The target was the outer membrane lipoprotein-sorting protein of Terrabacteria group bacterium ANGP1.

Target sequence: MAAAAAMMVAVGLPGERAAAQVPSPDEIIARVSEASASISGIADAAFKLWIKKPVTERPNCVFSGTLRLDQGRQTLTVEERTAGTFCWAVNQYVVGRLFEASEPVGAFLSRFDLTVLGQKLVDDDRYYLVQGKARDPKNNPRGLIAWIDYDRGLVIDGTLQYGWGTIDAEQRYSLINGVWVLTEQVLHSAKFDATLDASYSNFRFASP

Starting nanobody, numbered sequentially rather than by an antibody scheme: EVQLVESGGGLVQAGGSLRLSCVASGITLSEARLAWYRQPPGNERDWVATIGFRRGYYADSVKGRFTVSRDNAKNTLYLQMNSLEPEDTATYYCWDLFREIWGQGTLVTVSS

Backbone model:
């Protein structure tokens, strides 16, 4: 999920509100866009990816290297990988392509007509279950389901629907130097019976 | 034709347990995204639980008492409901989030 690598800015929490107030789709997009607009705090990070096929605890391919961030664009440089033709092909046709088309998550969400289907509190944060249908029916993905932490502007868990199948994503964030950053990500395709685990570390913050 | 059929509802005393089933046909459950909703008498349908890839998500009212799971070999989604309360009385529905298809529902009545 290229959009999931976008950095977020820590924001002040709104004052306490009743849990029944549901934001509009535009407010959700604005909040996520605000949180994801900042790459001002982070210049690069180390990454490690584990690809498992079939789904097991032992990965078939491991990749590591550097993720660079520039104004919401991400560039992945693989510096080490599991040897062999299979993992070479996975690097060329999956890893490279997965991050090549990245865009800020707010811009990505704006391509959909969103509907709030549910809500909950998690550690006093307002979470919303959001369904999206692509505004242009020719576009992929055609649909999405996502849990969004509205108070922090983070996409927590989601499913992207493509014509060929679905990709599930689960994401964990950590507070580092006052910024909520994506530190762990799991992507799963049931069609290909494959899982990609990613970790991001050694965040280097850009000088002003 | 995609169909979702719920079962397992019934009358139960407060503090009791029930397991609901949602059998899907015409789709592969691993490719579907399903959720449990419930409609209390005289009220709108409320979200109860969604199963993600590795985690279940639950409405605050059922957290710690309900567990969502799936069995892909049986093409079945489950809702295990423990420590039932009268407020859990509702018709429970399985919902396909992408296809926007509801099952017929199964009634759960929790008596005091």
């Amino acid at each position: 999920m290229a959009a999931a690598a976008a950095m977020m800015v820590a924001v002040g929490l709104p004052g306490e509100r009743a849990a029944a107030q549901v934001p509009s789709p535009d407010e959700i997009i604005a909040r996520v866009s605000e949180a994801s607009a900042s790459i001002s705090g982070i210049a690069d990070a180390a990454f490690k990816l584990w690809i498992k096929k079939p789904v097991t605890e032992r990965p078939n391919c491991v990749f590591s290297g550097t993720l660079r961030l520039d104004q919401g664009r991400q560039t992945l440089t693989v510096e080490e990988r599991t040897a062999g033709t299979f993992c070479w092909a996975v690097n060329q046709y999956v890893v490279g392509r997965l991050f090549e088309a990245s865009e800020p998550v707010g811009a990505f969400l704006s391509r959909f007509d969103l509907t709030v289907l549910g809500q909950k509190l998690v550690d006093d944060d307002r979470y919303y279950l959001v369904q999206g249908k692509a505004r242009d029916p020719k576009n992929n993905p055609r649909g999405l389901i996502a849990w969004i932490d509205y108070d922090r502007g983070l996409v927590i868990d989601g499913t992207l629907q493509y014509g060929w199948g679905t990709i599930d994503a689960e994401q964990r964030y950590s507070l580092i130097n006052g910024v909520w950053v994506l530190t762990e990500q799991v992507l799963h395709s049931a069609k290909f019976d494959a899982t990609l685990d990613a970790s991001y570390s050694n965040f280097r913050f850009a000088s002003p | 034709e995609v169909q979702l059929v719920e079962s397992g509802g019934g009358l139960v005393q407060a503090g009791g347990s029930l397991r609901l089933s949602c059998v899907a046909s015409g789709i592969t459950l691993s490719e579907a995204r399903l959720a449990w909703y419930r409609q209390p008498p005289g009220n709108e349908r409320d979200w109860v639980a969604t199963i993600g890839f590795r985690r279940g998500y639950y409405a605050d009212s059922v957290k710690g008492r309900f567990t969502v799971s799936r069995d892909n070999a049986k093409n079945t989604l489950y809702l295990q409901m423990n420590s039932l309360e009268p407020e859990d009385t509702a018709t429970y529905y399985c919902w396909d989030l992408f296809r926007e298809i509801w099952g017929q529902g199964t009634l759960v009545t929790v008596s005091s």

All structures and outcomes described here were computed, not measured in an experiment.

## Variant 1: F98L

F98L changed the binder's Phe98, a CDR3 residue that lay against the target's Gly143, Leu144, Ile145, Thr159 and Gln161. This variant's predicted binding was weaker than that of the current lead, the starting nanobody. No reliable bound structure emerged, but leucine may have been too small to cover the patch beneath the flat ring.

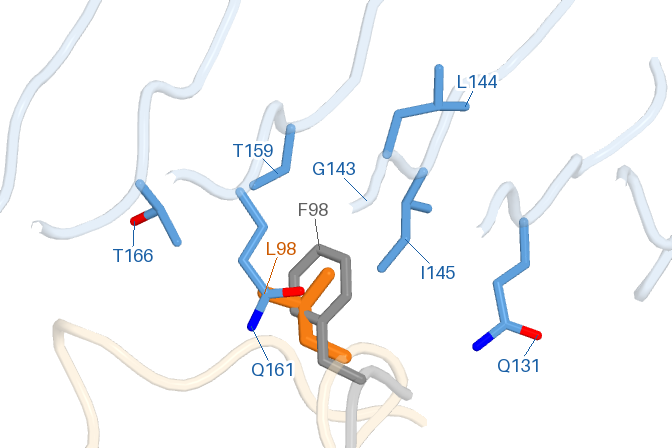
F98L near target Ile145, Thr159 and Gln161, with the old side chain gray, the new one orange and target residues blue. These views use one predicted model apiece and draw its polar contacts as dashes; the description keeps to bonds found in a majority of the models.

## Variant 2: F98M

F98M placed a flexible methionine where the same ring had met the target around Ile145. Under this mutation, modelled binding was worse. The binder's placement was again uncertain, and the two results suggested that hydrophobicity alone could not replace the ring's shape.

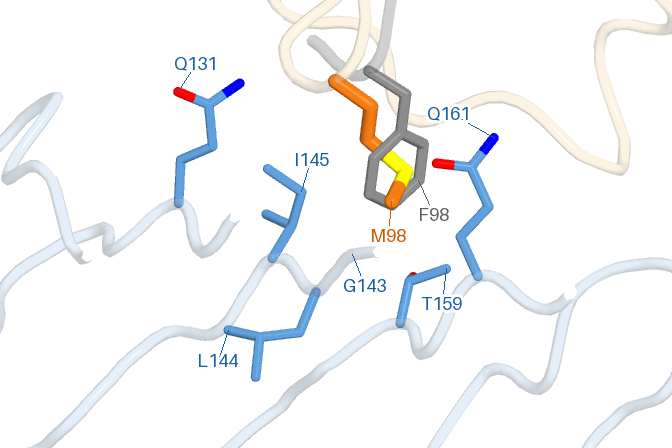
F98M beside target Gly143, Leu144, Ile145, Thr159 and Gln161.

## Variant 3: F53Q+E100D

F53Q+E100D altered Phe53 in CDR2, which rested on target Asp168, Glu170 and His188, and Glu100 in CDR3, which hydrogen-bonded to target Gln131 and formed a salt bridge with Lys133. With both mutations, computed binding came out weaker than for the current lead. The new contacts could not be established. Losing the ring, shortening the acid's reach, or both may have been responsible.

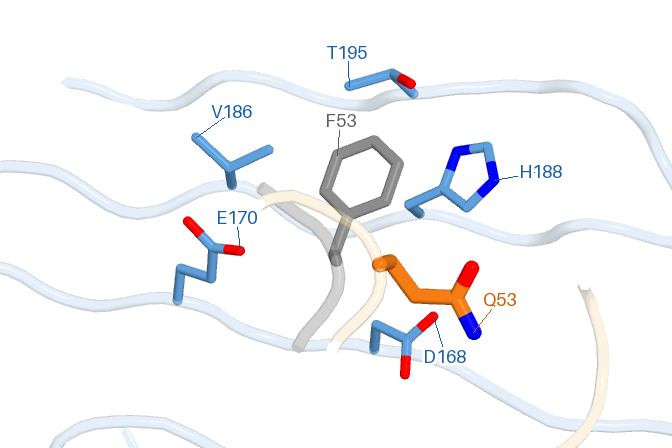
F53Q near target Asp168, Glu170 and His188, with the variant superimposed on the earlier design's pose.

## Variant 4: R54I

R54I replaced Arg54 in CDR2, which touched target Val186 and held Glu170 through packing, a salt bridge and a backbone hydrogen bond. Relative to the current lead, the mutation was predicted to disfavor complex formation. No dependable binding geometry was found. Isoleucine cannot pair with a carboxylate, which probably contributed.

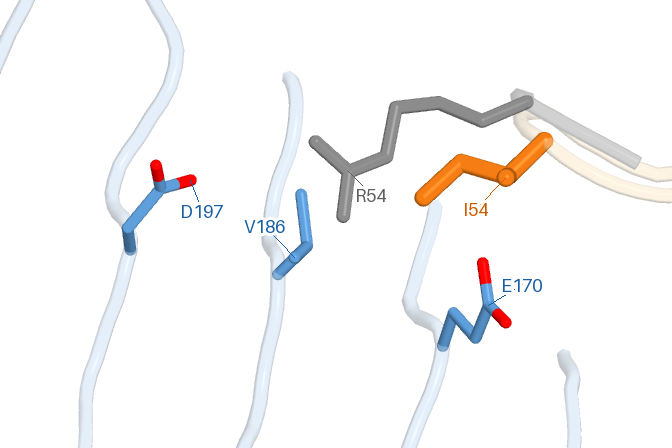
R54I beside target Glu170, Val186 and Asp197.

## Variant 5: R33K+R55L

R33K+R55L removed two other binder arginines. Arg33 in CDR1 had hydrogen-bonded to target Thr159 and Thr166 and paired with Asp168, while Arg55 in CDR2 had paired with target Glu170. This variant was expected to bind more weakly than the current lead, and its orientation remained unresolved. Lysine offers fewer hydrogen bonds and leucine has no charge, so either mutation could have hurt.

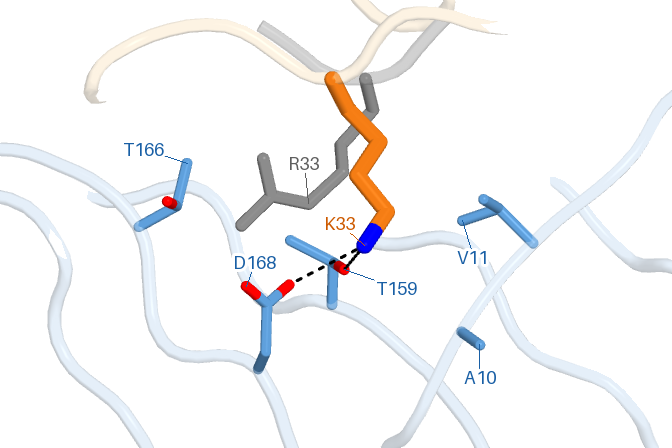
R33K near target Thr159, Thr166 and Asp168.

## Variant 6: Y57F+E100D

Y57F+E100D took the hydroxyl from Tyr57 in CDR2, which lay against target Trp147 and hydrogen-bonded to Asp157. It also shortened Glu100, the partner of target Gln131 and Lys133. Under this pair, predicted binding was worse. The model gave no trustworthy contacts, though lost polar bonds at either site were a plausible cause.

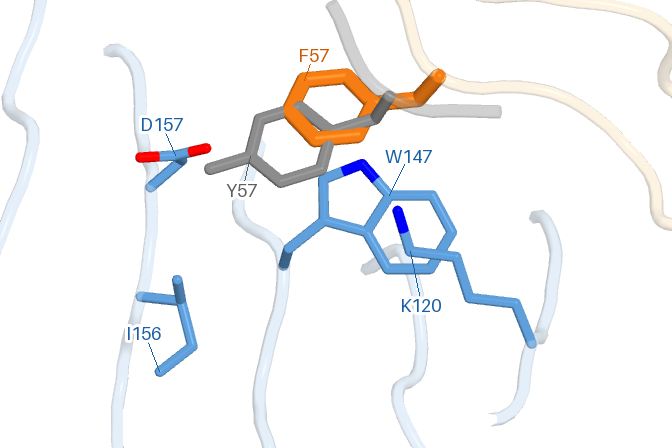
Y57F beside target Trp147 and Asp157.

## Variant 7: R54Y+E100N

R54Y+E100N neutralized the binder's Arg54 and Glu100, which had formed salt bridges with target Glu170 and Lys133, respectively. With these mutations, modelled binding came out weaker than for the current lead. The complex was poorly defined, perhaps because neither replacement could complement the target's charges, but their separate effects were unknown.

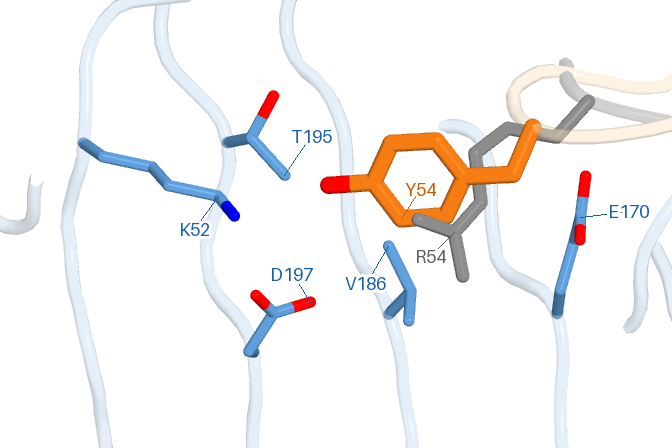
R54Y near target Glu170, Val186 and Thr195.

## Variant 8: R54K

R54K kept a positive charge where Arg54 had met target Glu170 and Val186. Relative to the current lead, the mutation seemed to disfavor complex formation in the calculations. Lysine's contacts could not be assigned. Together with R54I, this suggested that the site needed arginine's reach or its forked guanidinium group, beyond charge alone.

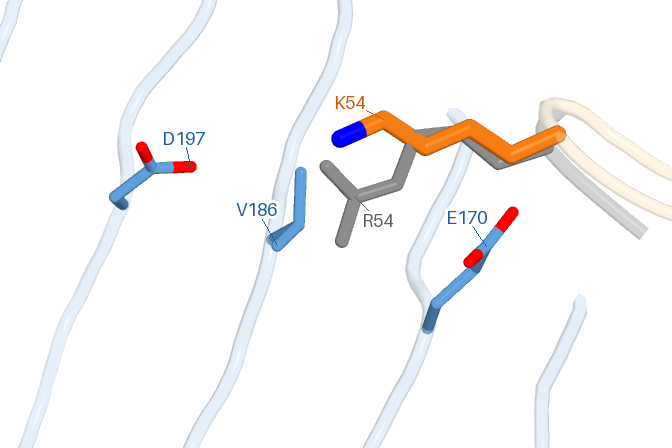
R54K beside target Glu170, Val186 and Asp197.

## Variant 9: F53T+R54P

F53T+R54P changed adjacent CDR2 residues that together contacted target Asp168, Glu170, Val186 and His188. This variant's computed binding was far weaker than that of the current lead, with no convincing bound arrangement. Both ring and charge were gone, and proline, which restricts the backbone and lacks an amide hydrogen, may also have distorted the loop.

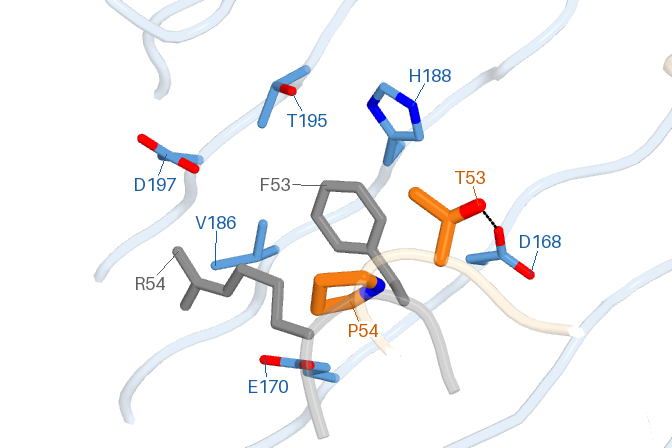
F53T+R54P near target Asp168, Glu170, Val186 and His188.

## Variant 10: L97I

L97I moved the side-chain branch of Leu97 in CDR3, which touched target Ile145 and made a backbone hydrogen bond to Gln131. Under this mutation, predicted binding was better, and the variant became the current lead.

Ile97 kept both interactions and also packed against Gln131. Elsewhere, the binder's Arg33 gained contact with target Ile145, and framework Trp47 with target Gly118. Branching closer to the backbone may have seated the binder more snugly on the target's strands.

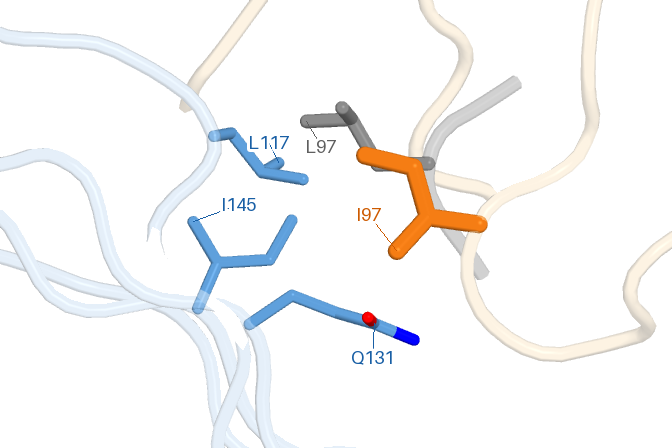
L97I beside target Leu117, Gln131 and Ile145.

## Variant 11: F98L

F98L was now made in the lead carrying L97I, where Phe98 still covered target Gly143, Leu144, Ile145, Thr159 and Gln161. With leucine there, modelled binding came out far weaker than for the current lead. The binder could not be placed reliably, so the neighboring isoleucine apparently had not relieved the need for the ring.

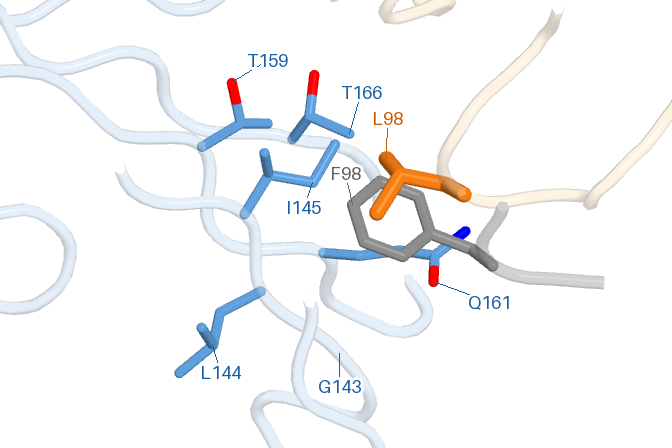
F98L near target Gly143, Ile145, Gln161 and Thr166.

## Variant 12: T28D+F53W

T28D+F53W changed Thr28 in CDR1, which had no persistent target contact, and Phe53, which in this lead rested on target Asp168 and His188. Relative to the current lead, the pair was predicted to favor complex formation, and both mutations were carried forward.

Trp53 kept those contacts, reached target Glu170, Val186 and Thr195, and hydrogen-bonded to His188. The binder's Glu31 also gained hydrogen bonds to target Thr166 and the backbone of Lys191. Asp28 found no lasting partner, so the larger, more polar ring was the likelier contributor, although neither mutation was tested alone.

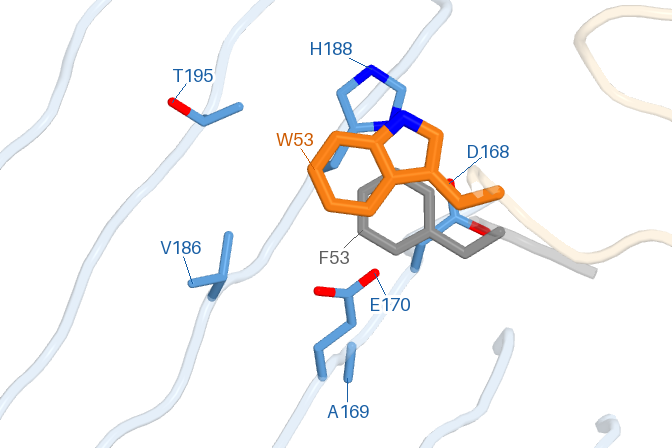
F53W among target Asp168, Glu170, Val186, His188 and Thr195.

## Variant 13: G52I

G52I added a branched side chain at Gly52, a CDR2 position that had not consistently touched the target. This variant's predicted binding was far stronger than that of the current lead, which it replaced.

Ile52 packed against target Ile145, Asp157 and Gly158. The binder's Trp47 gained contact with target Trp147, and its Arg55 switched salt-bridge partners from target Asp157 to Glu170. Isoleucine probably filled space that glycine had left empty, burying more nonpolar surface, and may also have stiffened the loop.

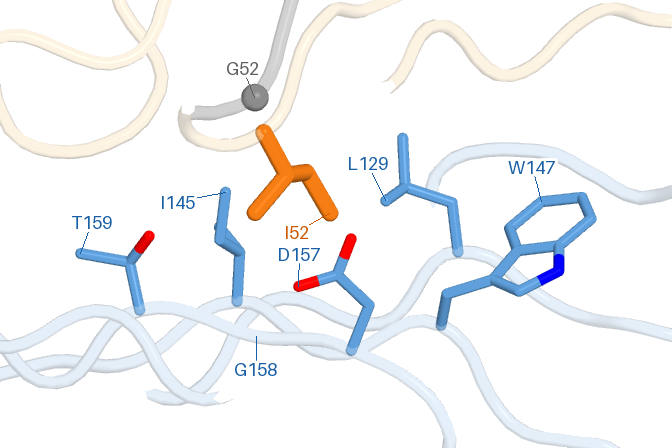
G52I beside target Ile145, Trp147, Asp157 and Gly158.

## Variant 14: F98G

F98G removed the entire side chain of Phe98 from its target patch around Ile145, Thr159 and Gln161. Under this mutation, computed binding was far worse, and no credible complex emerged. As with leucine and methionine, lost ring packing was the likely cause, perhaps compounded by a more flexible CDR3.

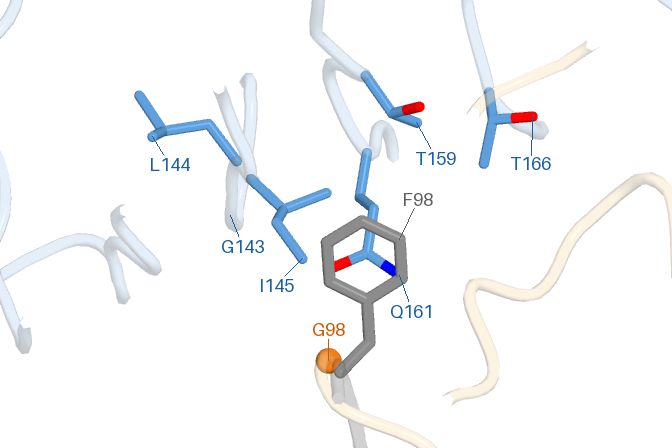
F98G near target Gly143, Leu144, Ile145, Thr159 and Gln161.

## Variant 15: W53Y

W53Y exchanged the ring of Trp53, which contacted target Asp168, Glu170, Val186 and Thr195 and hydrogen-bonded to His188. With tyrosine, predicted binding came out about equal to that of the current lead, and Trp53 was retained.

Tyr53 lay against Asp168, Glu170 and His188 but lacked the hydrogen bond and the reach to Val186 and Thr195. Those extra interactions therefore seemed dispensable, and contacts alone did not explain the tie.

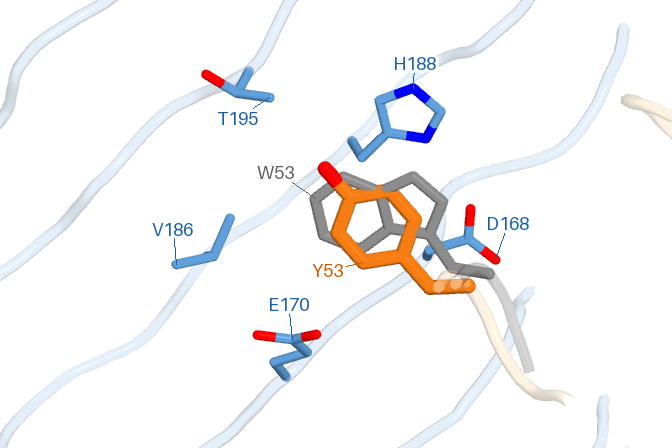
W53Y among target Asp168, Glu170, Val186, His188 and Thr195.

## The final design

The best design overall carried T28D+G52I+F53W+L97I. It was predicted to bind far better than the starting nanobody, and its interface was modelled with confidence.

Final sequence: EVQLVESGGGLVQAGGSLRLSCVASGIDLSEARLAWYRQPPGNERDWVATIIWRRGYYADSVKGRFTVSRDNAKNTLYLQMNSLEPEDTATYYCWDIFREIWGQGTLVTVSS

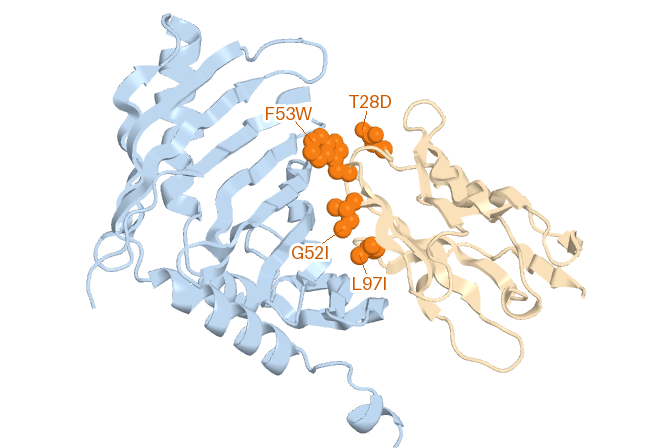
The final complex, with the target pale blue, the binder pale orange and the side chains that differ from the start as orange spheres.

## What the predictions favored

The predictions favored close hydrophobic packing around target Ile145, supplied by isoleucines at binder positions 52 and 97 and phenylalanine at 98. Filling position 52 gave the largest step forward. Position 53 suited a large aromatic ring against target His188, with tryptophan and tyrosine performing alike.

Around this core, the modelled binder matched the target's charges: Arg33 met target Asp168, Arg54 and Arg55 met target Glu170, and Glu100 met target Lys133, while Tyr57 hydrogen-bonded to target Asp157. The case was clearest for arginine at 54, since the others were changed only in pairs. Framework Trp47 and Asp60 also contacted the target, at Trp147 and Lys120 among other residues, but were never varied.

The predictions argued against replacing Phe98 with smaller or nonaromatic residues, and against exchanging Arg54 even for lysine. More tentatively, they disfavored losing the ring at 53 or trimming the polar side chains. Overall, they favored adding packing while preserving the existing charged and hydrogen-bonding groups.